# Reviewing a helical minibinder for a gammaproteobacterial histidine kinase domain-containing protein

The starting design was an 84-residue minibinder whose three helices lay against a largely helical, hydrophobic surface of a histidine kinase domain-containing protein from Gammaproteobacteria.

Target sequence: MSTSNNNNIDYKKILSAISYDMRNSLTLMFQSLQTVANQPQANKTLSTEELSDINYQVQRLNGNLTQLMALYNVEEDRLMINSTEEIVSDVIESAVFQNDLYTQSKGIDIQINVDEDLQWCLDRDLIAYLVDDVLSNAIRYSQKQIDIDVTVNNGALSIAISDDSSGYPTAMIDAAAAPIDELASKFGRMGIGLLFSKLIVLSHNNYGKNGQLVLNNDGKLGGSTFTIVLP

Starting design: MSEAREAFEILARIVSEIRGPMDYREDFLAFLFHLLVERMRVSDEEFDEVLEEYIRKVVEAERRGEQRELAEEFREEIAELLER

The two are predicted to dock like this:
């Protein structure tokens, strides 16, 4: 028997938002590839900037595929996660490695502060996706520095990604704090963009506590901090 | 045709430096290029139908362990699309 409750998520809106992102990314990628393809043959080498721009779009599309695959596994407004004991530094370093080309092209230094022996029960693939998504966005807007700080406080894992950007819009900070069932209705496309990230963290629960996202502009590097909290 | 092939070769080089879930890596490039070609050919509404069809195929292949077979199917479809 279907029951009505306040937390029903409109998965058709999520699918539409992902498709929209994919159409935009594909259009931008095609434009970049055409520009390179239309150069005289002697000049058909990719600059570091051209590679990073195309790579960014490819990474977004890979992320969109991850989102779509996960959506087929949603049951009762939760992602089906495969939580296993994972070495947290391996998950972080995987995401940093996947962004090496983009990081180098922008001249960004990434510092990782994590206990190399730290282990946590989490879904490796979904958390790696989330870290990669946050990191690639931070690389886009940072000046020179990103710090990734992993700590454990009061029985919860905290992954804080700090940058030296000009900061998130206030609406984005508000959307991250909002209940998940209000994201699409009250925050439009910005809320839909955060919705999958919130699904990931809320699907990680322990002892009646769910994960959280916390966004602020009080970052230690003078910019933003995106914090993933997993119980 | 030669512009599409050259664009594909550029994309293949870039994607070779991207690491994702291992099963999706084998078919990701073919899938991405197929979507790229379709994006140029169809309306927004038609693209959404194409995307849903291919995602359903990807999910079914994953459940059956047939990711390599699906990647080959995508490569064949790309070859046919490039002949247009």
């Amino acid at each position: 028997m279907s029951t009505s409750n306040n937390n029903n998520i409109d998965y058709k809106k999520i699918l539409s938002a992902i498709s929209y992102d994919m159409r935009n990314s594909l259009t931008l990628m095609f434009q970049s590839l055409q520009t390179v393809a239309n150069q005289p043959q002697a000049n058909k080498t990719l600059s570091t900037e051209e590679l990073s721009d195309i790579n960014y779009q490819v990474q977004r599309l890979n992320g969109n595929l991850t989102q779509l695959m996960a959506l087929y596994n949603v049951e009762e407004d939760r992602l089906m996660i495969n939580s296993t004991e994972e070495i947290v530094s391996d998950v972080i370093e995987s995401a940093v490695f996947q962004n090496d080309l983009y990081t180098q092209s922008k001249g960004i230094d990434i510092q990782i502060n994590v206990d190399e022996d730290l282990q946590w029960c989490l879904d490796r693939d979904l958390i790696a996706y989330l870290v990669d998504d946050v990191l690639s966005n931070a690389i886009r807007y940072s000046q020179k520095q990103i710090d990734i700080d992993v700590t454990v406080n009061n029985g919860a894992l905290s992954i804080a990604i700090s940058d030296d950007s000009s900061g998130y819009p206030t609406a984005m900070i508000d959307a991250a704090a909002a209940p998940i069932d209000e994201l699409a209705s009250k925050f439009g496309r910005m809320g839909i963009g955060l919705l999958f990230s919130k699904l990931i963290v809320l699907s990680h629960n322990n002892y009646g506590k769910n994960g959280q996202l916390v966004l602020n502009n009080d970052g230690k590097l003078g910019g933003s901090t995106f914090t993933i909290v997993l119980p | 045709m030669s512009e599409a092939r050259e664009a594909f070769e550029i994309l293949a080089r870039i994607v070779s430096e991207i690491r994702g879930p291992m099963d999706y890596r084998e078919d990701f490039l073919a899938f991405l290029f197929h979507l790229l070609v379709e994006r140029m050919r169809v309306s927004d509404e038609e693209f959404d139908e194409v995307l849903e069809e291919y995602i359903r195929k990807v999910v079914e292949a994953e459940r059956r362990g047939e990711q390599r077979e699906l990647a080959e199917e995508f490569r064949e479809e790309i070859a046919e699309l490039l002949e247009r």

Helix 1 of the binder met target Leu33, Val36 and Ile54, and helix 2 covered target Leu26, Val58 and Leu65. Helix 3 ran from target Ser19 and Arg23 to Leu68, Met69 and Tyr72. All structures and binding outcomes here were computed, and none was measured.

Each trial altered the binder and was compared with the working design, the best found up to that point.

## Trial 1

Replacing Phe8 with Tyr in helix 1 was predicted to improve binding. Neither ring made steady contact with the target, and binder Glu52 lost its contact with target Leu15, so the contacts did not explain the gain. Tyr8 entered the working design.

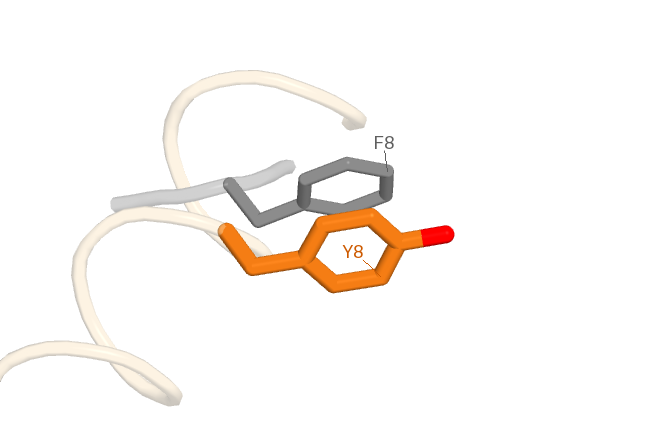
Phe8 to Tyr, with no target residue near enough to draw; close-ups show old side chains gray, new ones orange and target residues blue. Each close-up shows one of several predicted models, with close polar atoms joined by dashes; the text counts only contacts that most of the models share.

## Trial 2

Ile55 to Glu, in helix 3, was computed to be highly unfavorable and was discarded. The isoleucine had rested against target Leu68, Met69 and Tyr72, whereas the variant could not be placed reliably. Burying a carboxylate in this nonpolar patch probably cost too much lost hydration.

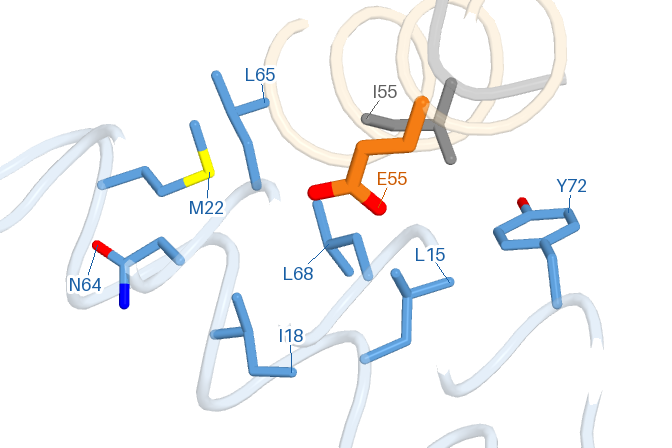
Ile55 to Glu, overlaid on the earlier pose, near target Leu65, Leu68 and Tyr72.

## Trial 3

Glu3 to Ile, Leu11 to Lys and Leu32 to Tyr were together expected to reduce affinity, and none was kept. Tyr32 in helix 2 gave up target Val58 but reached Leu65 and hydrogen-bonded to Asn62. In helix 1, position 3 stayed peripheral and Lys11 lost the leucine's light contact with target Leu33 and Ile54. The pose shifted, so the new hydrogen bonding may have come at the expense of overall fit.

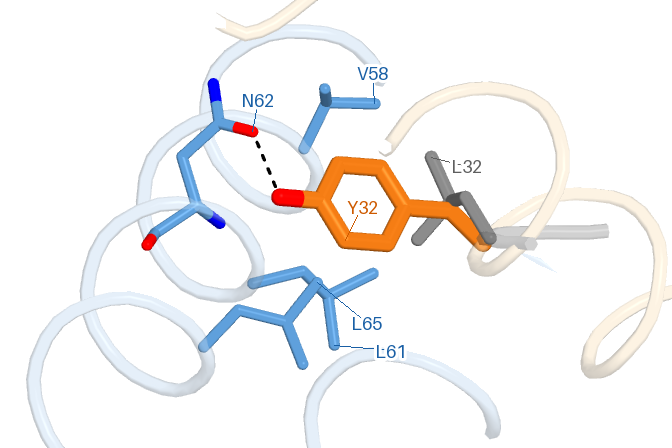
Leu32 to Tyr with target Val58, Leu61, Asn62 and Leu65.

## Trial 4

Gly20 to Leu, Pro21 to Ile and Phe28 to Ser were predicted to impair binding severely, leaving no dependable pose, and were rejected. Phe28 in helix 2 had covered target Val58, Asn62 and Leu65, a surface too broad for serine. The loop residues Gly20 and Pro21 had little target contact, but may have shaped the turn between helices.

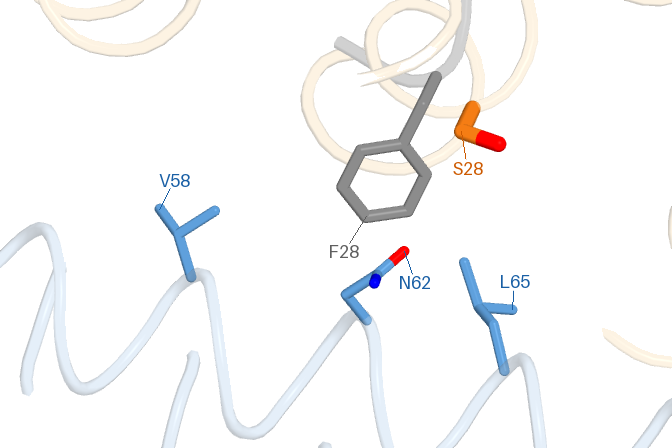
Phe28 to Ser with target Val58, Asn62 and Leu65.

## Trial 5

The combination of Ile18 to Leu, Tyr24 to Trp and Ile55 to Arg was predicted to be very harmful and was dropped. Arg55 held target Leu68 but lost Met69 and Tyr72, again suggesting that charge suited this patch poorly. Trp24 only grazed target Asn62, where the tyrosine had leaned on Val58, and position 18 remained loosely engaged.

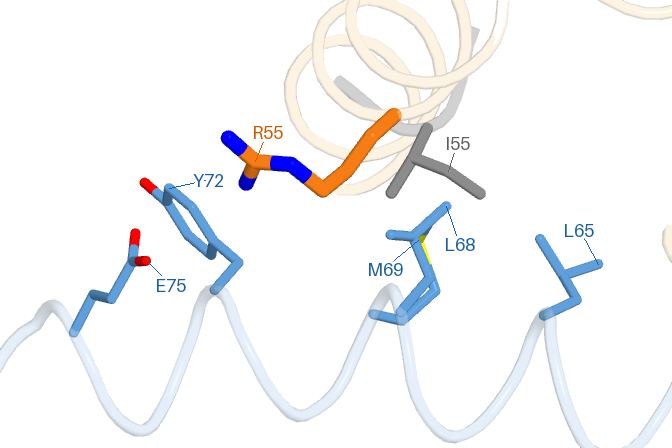
Ile55 to Arg with target Leu68, Met69, Tyr72 and Glu75.

## Trial 6

Ala7 to Met, Glu52 to Leu and Val58 to Ile were computed to be favorable, and all were carried forward. In helix 1, alanine had reached only target Leu33, while the longer, flexible methionine also met Phe30 and Gln34. In helix 3, Ile58 stayed on target Met69 and Leu52 gave up a hydrogen bond to target Tyr72. Broader coverage by Met7 was a plausible cause, though it was not tested alone.

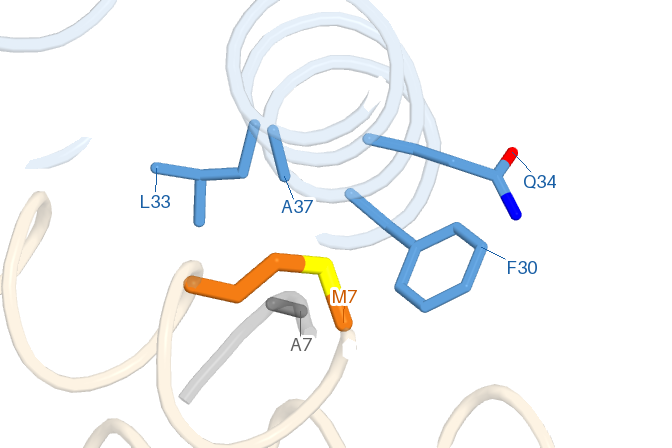
Ala7 to Met with target Phe30, Leu33, Gln34 and Ala37.

## Trial 7

Glu6 to Tyr, Arg39 to Ile and Leu51 to Tyr were expected to reduce affinity sharply and were not adopted. Tyr6 traded a salt bridge with target Lys44 for a bond to its backbone. Ile39 could not reproduce the arginine's hydrogen bonds to target Thr27 and the Arg23 backbone. Tyr51 kept target Ser19 but lost Met22 and Leu68, perhaps because its ring fitted poorly where leucine had sat.

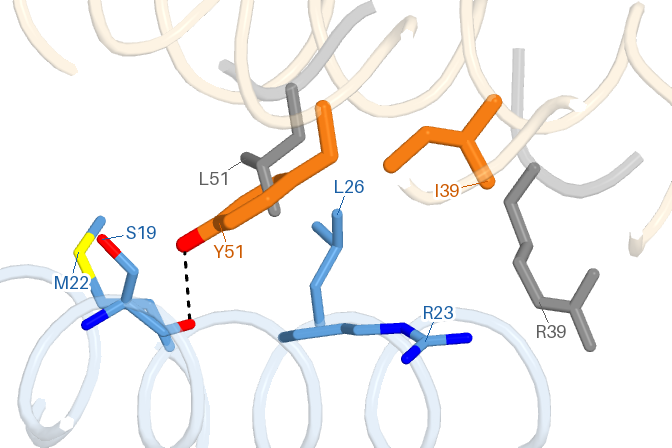
Leu51 to Tyr and Arg39 to Ile, with the old binder overlaid on the new pose, near target Ser19, Met22, Arg23 and Leu26.

## Trial 8

Arg19 to Ser, Asp44 to Asn and Phe47 to Met were predicted to be harmful, so the working design stood. In helix 3, neutral Asn44 still touched target Arg23 but lost the salt bridge, and Met47 no longer reached target Leu26. Either loss could have mattered, while position 19 stayed at the fringe.

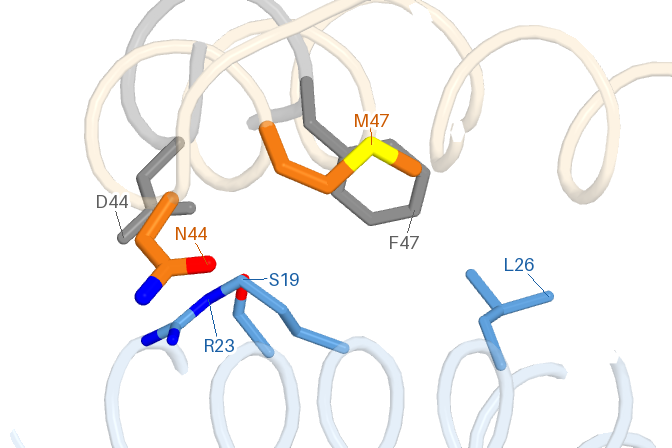
Phe47 to Met and Asp44 to Asn with target Ser19, Arg23 and Leu26.

## Trial 9

Glu17 to Gln, Phe47 to Tyr and Val59 to Thr were computed to be unfavorable and were set aside. Position 17 had no steady contact, and Tyr47 preserved the phenylalanine's partners, although nearby Asp48 lost its hydrogen bond to target Ser19. Thr59 kept target Tyr72 but lost Met69, possibly because a hydroxyl suited that nonpolar neighbor less than a methyl group had.

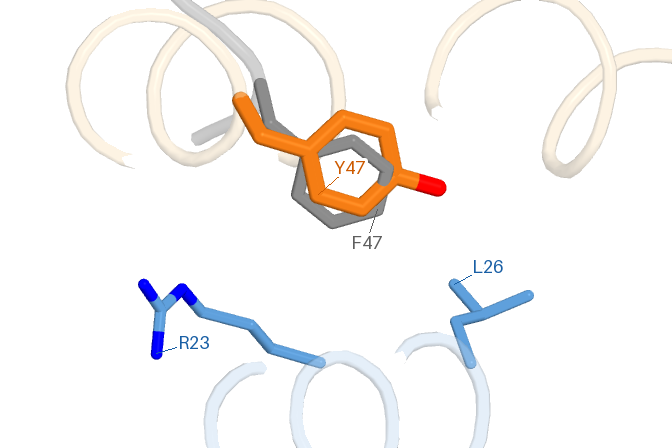
Phe47 to Tyr, with the old binder overlaid on the new pose, near target Arg23 and Leu26.

## Trial 10

Met7 to Ala, Phe28 to Leu and Met40 to Gly were predicted to impair binding and were not retained. Each shrank a hydrophobic side chain. Ala7 lost target Leu33 and Gln34, Leu28 held only target Leu65, and Gly40 in the loop left target Phe30. Less nonpolar burial was the likely cost.

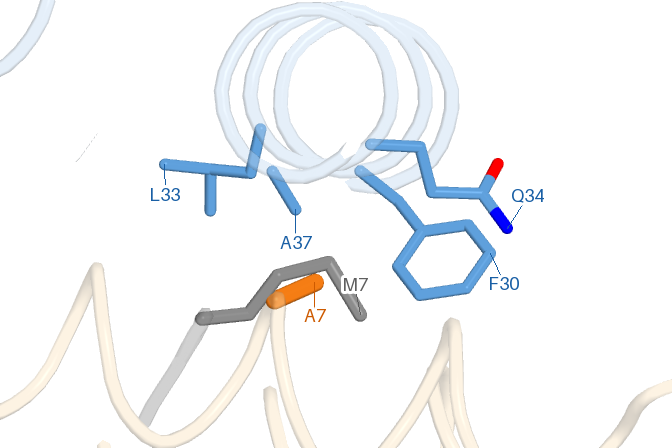
Met7 to Ala with target Phe30, Leu33, Gln34 and Ala37.

## Trial 11

Lower affinity was expected from Leu11 to Val, Met40 to Phe and Asp48 to Leu, which were rejected. Val11 only brushed target Leu33, and Phe40 stayed on target Phe30. Leu48 touched target Leu15 and Ser19 but sacrificed the hydrogen bond to Ser19 and the salt bridge to Arg23, suggesting that this polar spot preferred a carboxylate.

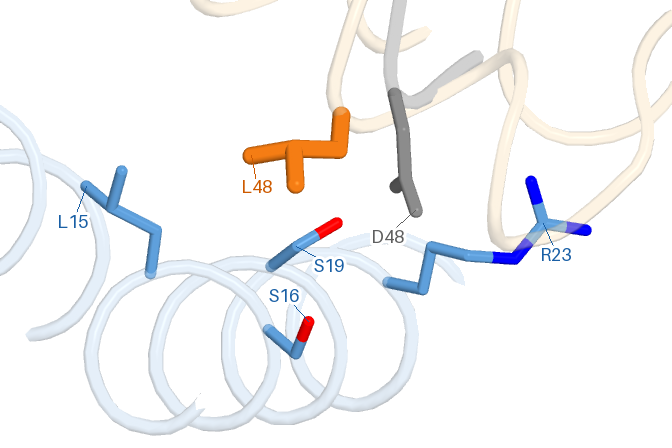
Asp48 to Leu with target Leu15, Ser19 and Arg23.

## Trial 12

Met40 to Glu, Arg56 to Ile and Glu62 to Gly were predicted to be harmful and went no further. Glu40 put a charge against target Phe30, and both Ile56 and the binder's Ile55 lost contact with target Tyr72. Gly62 gave up only a faint contact with target Met69, though glycine may also have loosened helix 3.

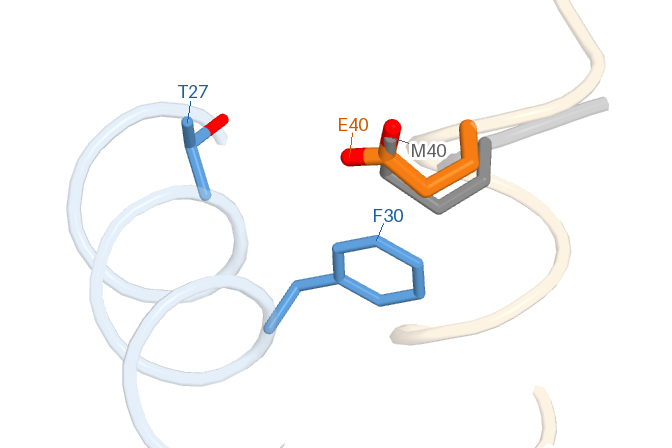
Met40 to Glu with target Thr27 and Phe30.

## Trial 13

Phe28 to Thr, Arg39 to Trp and Glu60 to Met were computed to be strongly unfavorable and were discarded. No trustworthy pose emerged. Threonine was probably too small to replace the ring over target Val58 and Leu65, and tryptophan may have disrupted the arginine's hydrogen bonding near target Thr27. Glu60 had only skimmed target Tyr72.

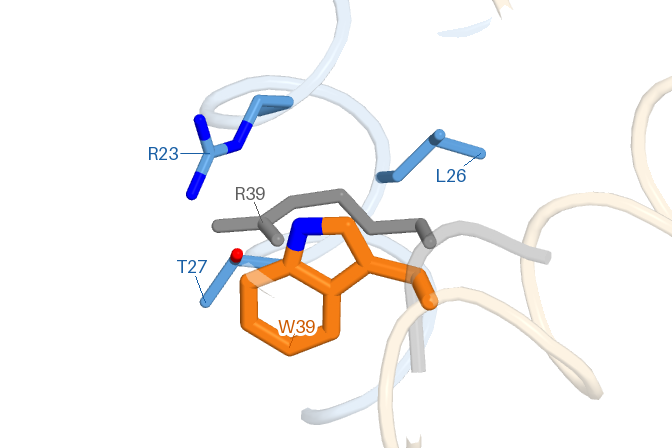
Arg39 to Trp with target Arg23, Leu26 and Thr27.

## Trial 14

Ile18 to His, Arg39 to Tyr and Ile55 to Arg were expected to reduce affinity, leaving the working design unchanged. His18 met target Leu101 instead of Val58, and Tyr39 kept the hydrogen bond to target Thr27 but not that to the Arg23 backbone. Arg55 again lost target Met69, consistent with a preference for nonpolar side chains there.

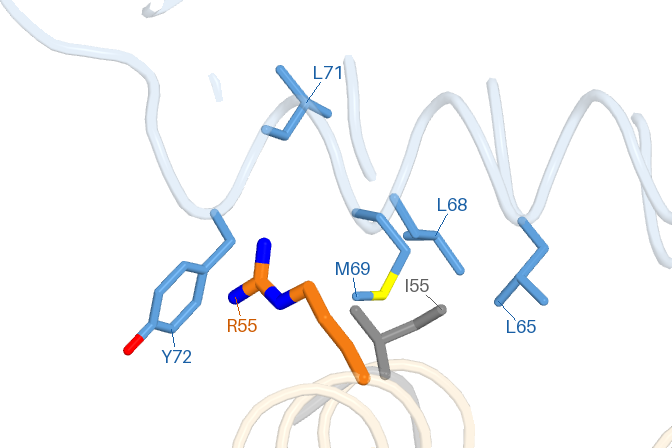
Ile55 to Arg with target Leu68, Met69 and Tyr72.

## Trial 15

Arg25 to Gln, in helix 2, was predicted to be harmless but no real help, so Arg25 stayed. Neither side chain made steady target contact in these poses, which probably explained the indifference.

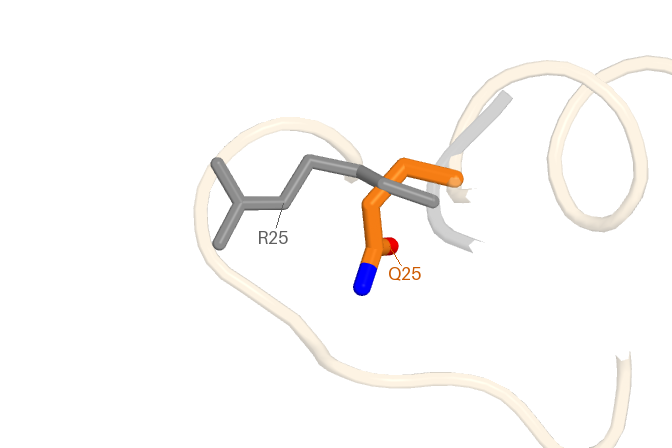
Arg25 to Gln, with no target residue near enough to draw.

## Trial 16

His34 to Val, Ile55 to Val and Arg84 to Gln were predicted to improve binding and joined the working design. Positions 34 and 84 had no steady target contact. Val55 kept target Leu68 and Met69 while releasing Tyr72. Meanwhile, binder Arg25 gained hydrogen bonds to target Thr66 and the Asn62 backbone, and binder Ile58 reached target Leu65. The smaller valine may have let the helices settle differently, but its contribution was not isolated.

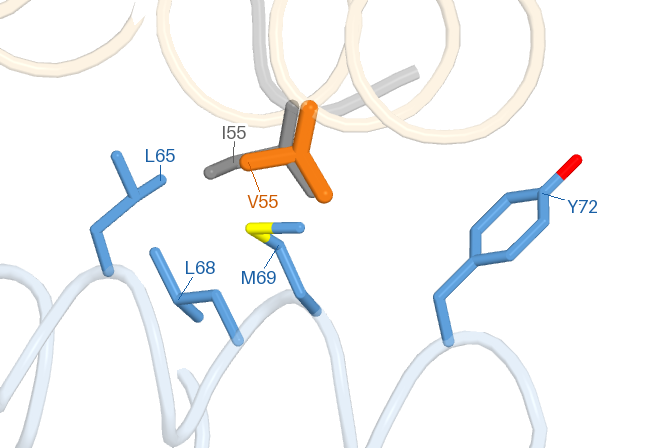
Ile55 to Val with target Leu65, Leu68, Met69 and Tyr72.

## Trial 17

Phe33 to Met, Val42 to Ile and Phe47 to His were computed to be unfavorable and were dropped. Phe33 in helix 2 had spanned target Leu26, Met29, Phe30 and Leu33, whereas methionine lost Leu26 and Phe30. His47 exchanged target Leu26 for Arg23, and loop position 42 had no steady contact. Removing these phenyl rings probably left Leu26 less well covered, even though binder Leu32 now reached it.

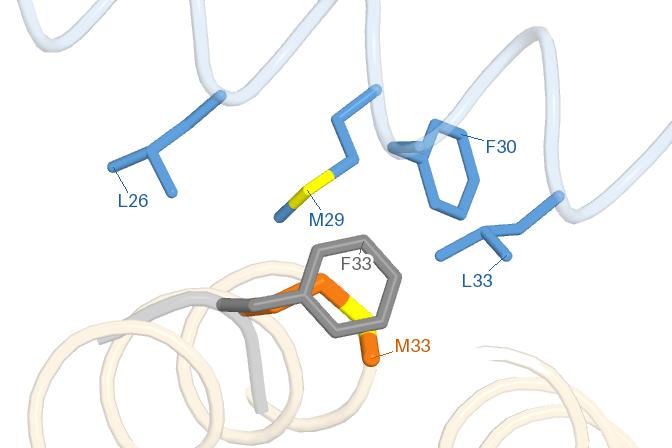
Phe33 to Met with target Leu26, Met29, Phe30 and Leu33.

## What the predictions favored

The best design came from trial 16 and carried Met7, Tyr8, Val34, Leu52, Val55, Ile58 and Gln84. It was predicted to bind far better than the start, with a confidently modelled interface.

Final design: MSEAREMYEILARIVSEIRGPMDYREDFLAFLFVLLVERMRVSDEEFDEVLLEYVRKIVEAERRGEQRELAEEFREEIAELLEQ

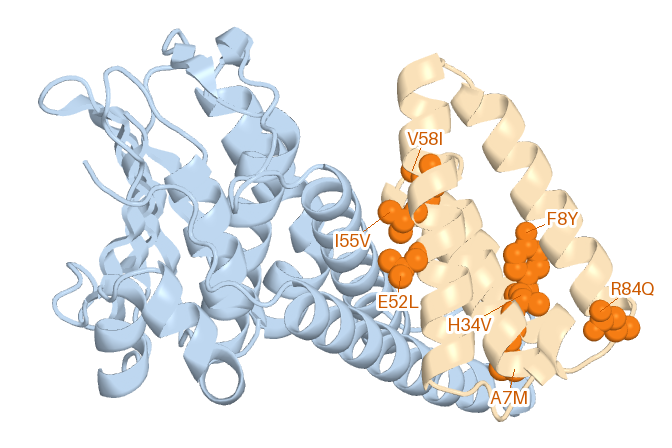
The final complex, with the target pale blue, the binder pale orange and side chains that differ from the start as orange spheres.

The predictions favored broad nonpolar coverage, although most evidence came from combined replacements. Binder Met7, Ile10, Leu11 and Phe33 covered the region around target Met29, Phe30 and Leu33. Phenylalanine was preferred at binder position 47, against target Leu26, and at 28, against target Leu65. Aliphatic residues at binder positions 51, 55, 58 and 59 suited target Met22, Leu68, Met69 and Tyr72.

Polar groups were favored where they had partners: binder Asp44 with target Arg23, Asp48 with target Ser19, and Arg25 with target Asn62 and Thr66. Every trial replacing Arg39 fared worse, though it made no steady contact in the final model.

The clearest thing to avoid was charge at binder position 55, where glutamate alone was predicted to be very harmful. The predictions also argued against small polar residues at 28, tyrosine at 51, and removing the carboxylates facing target Arg23 and Ser19.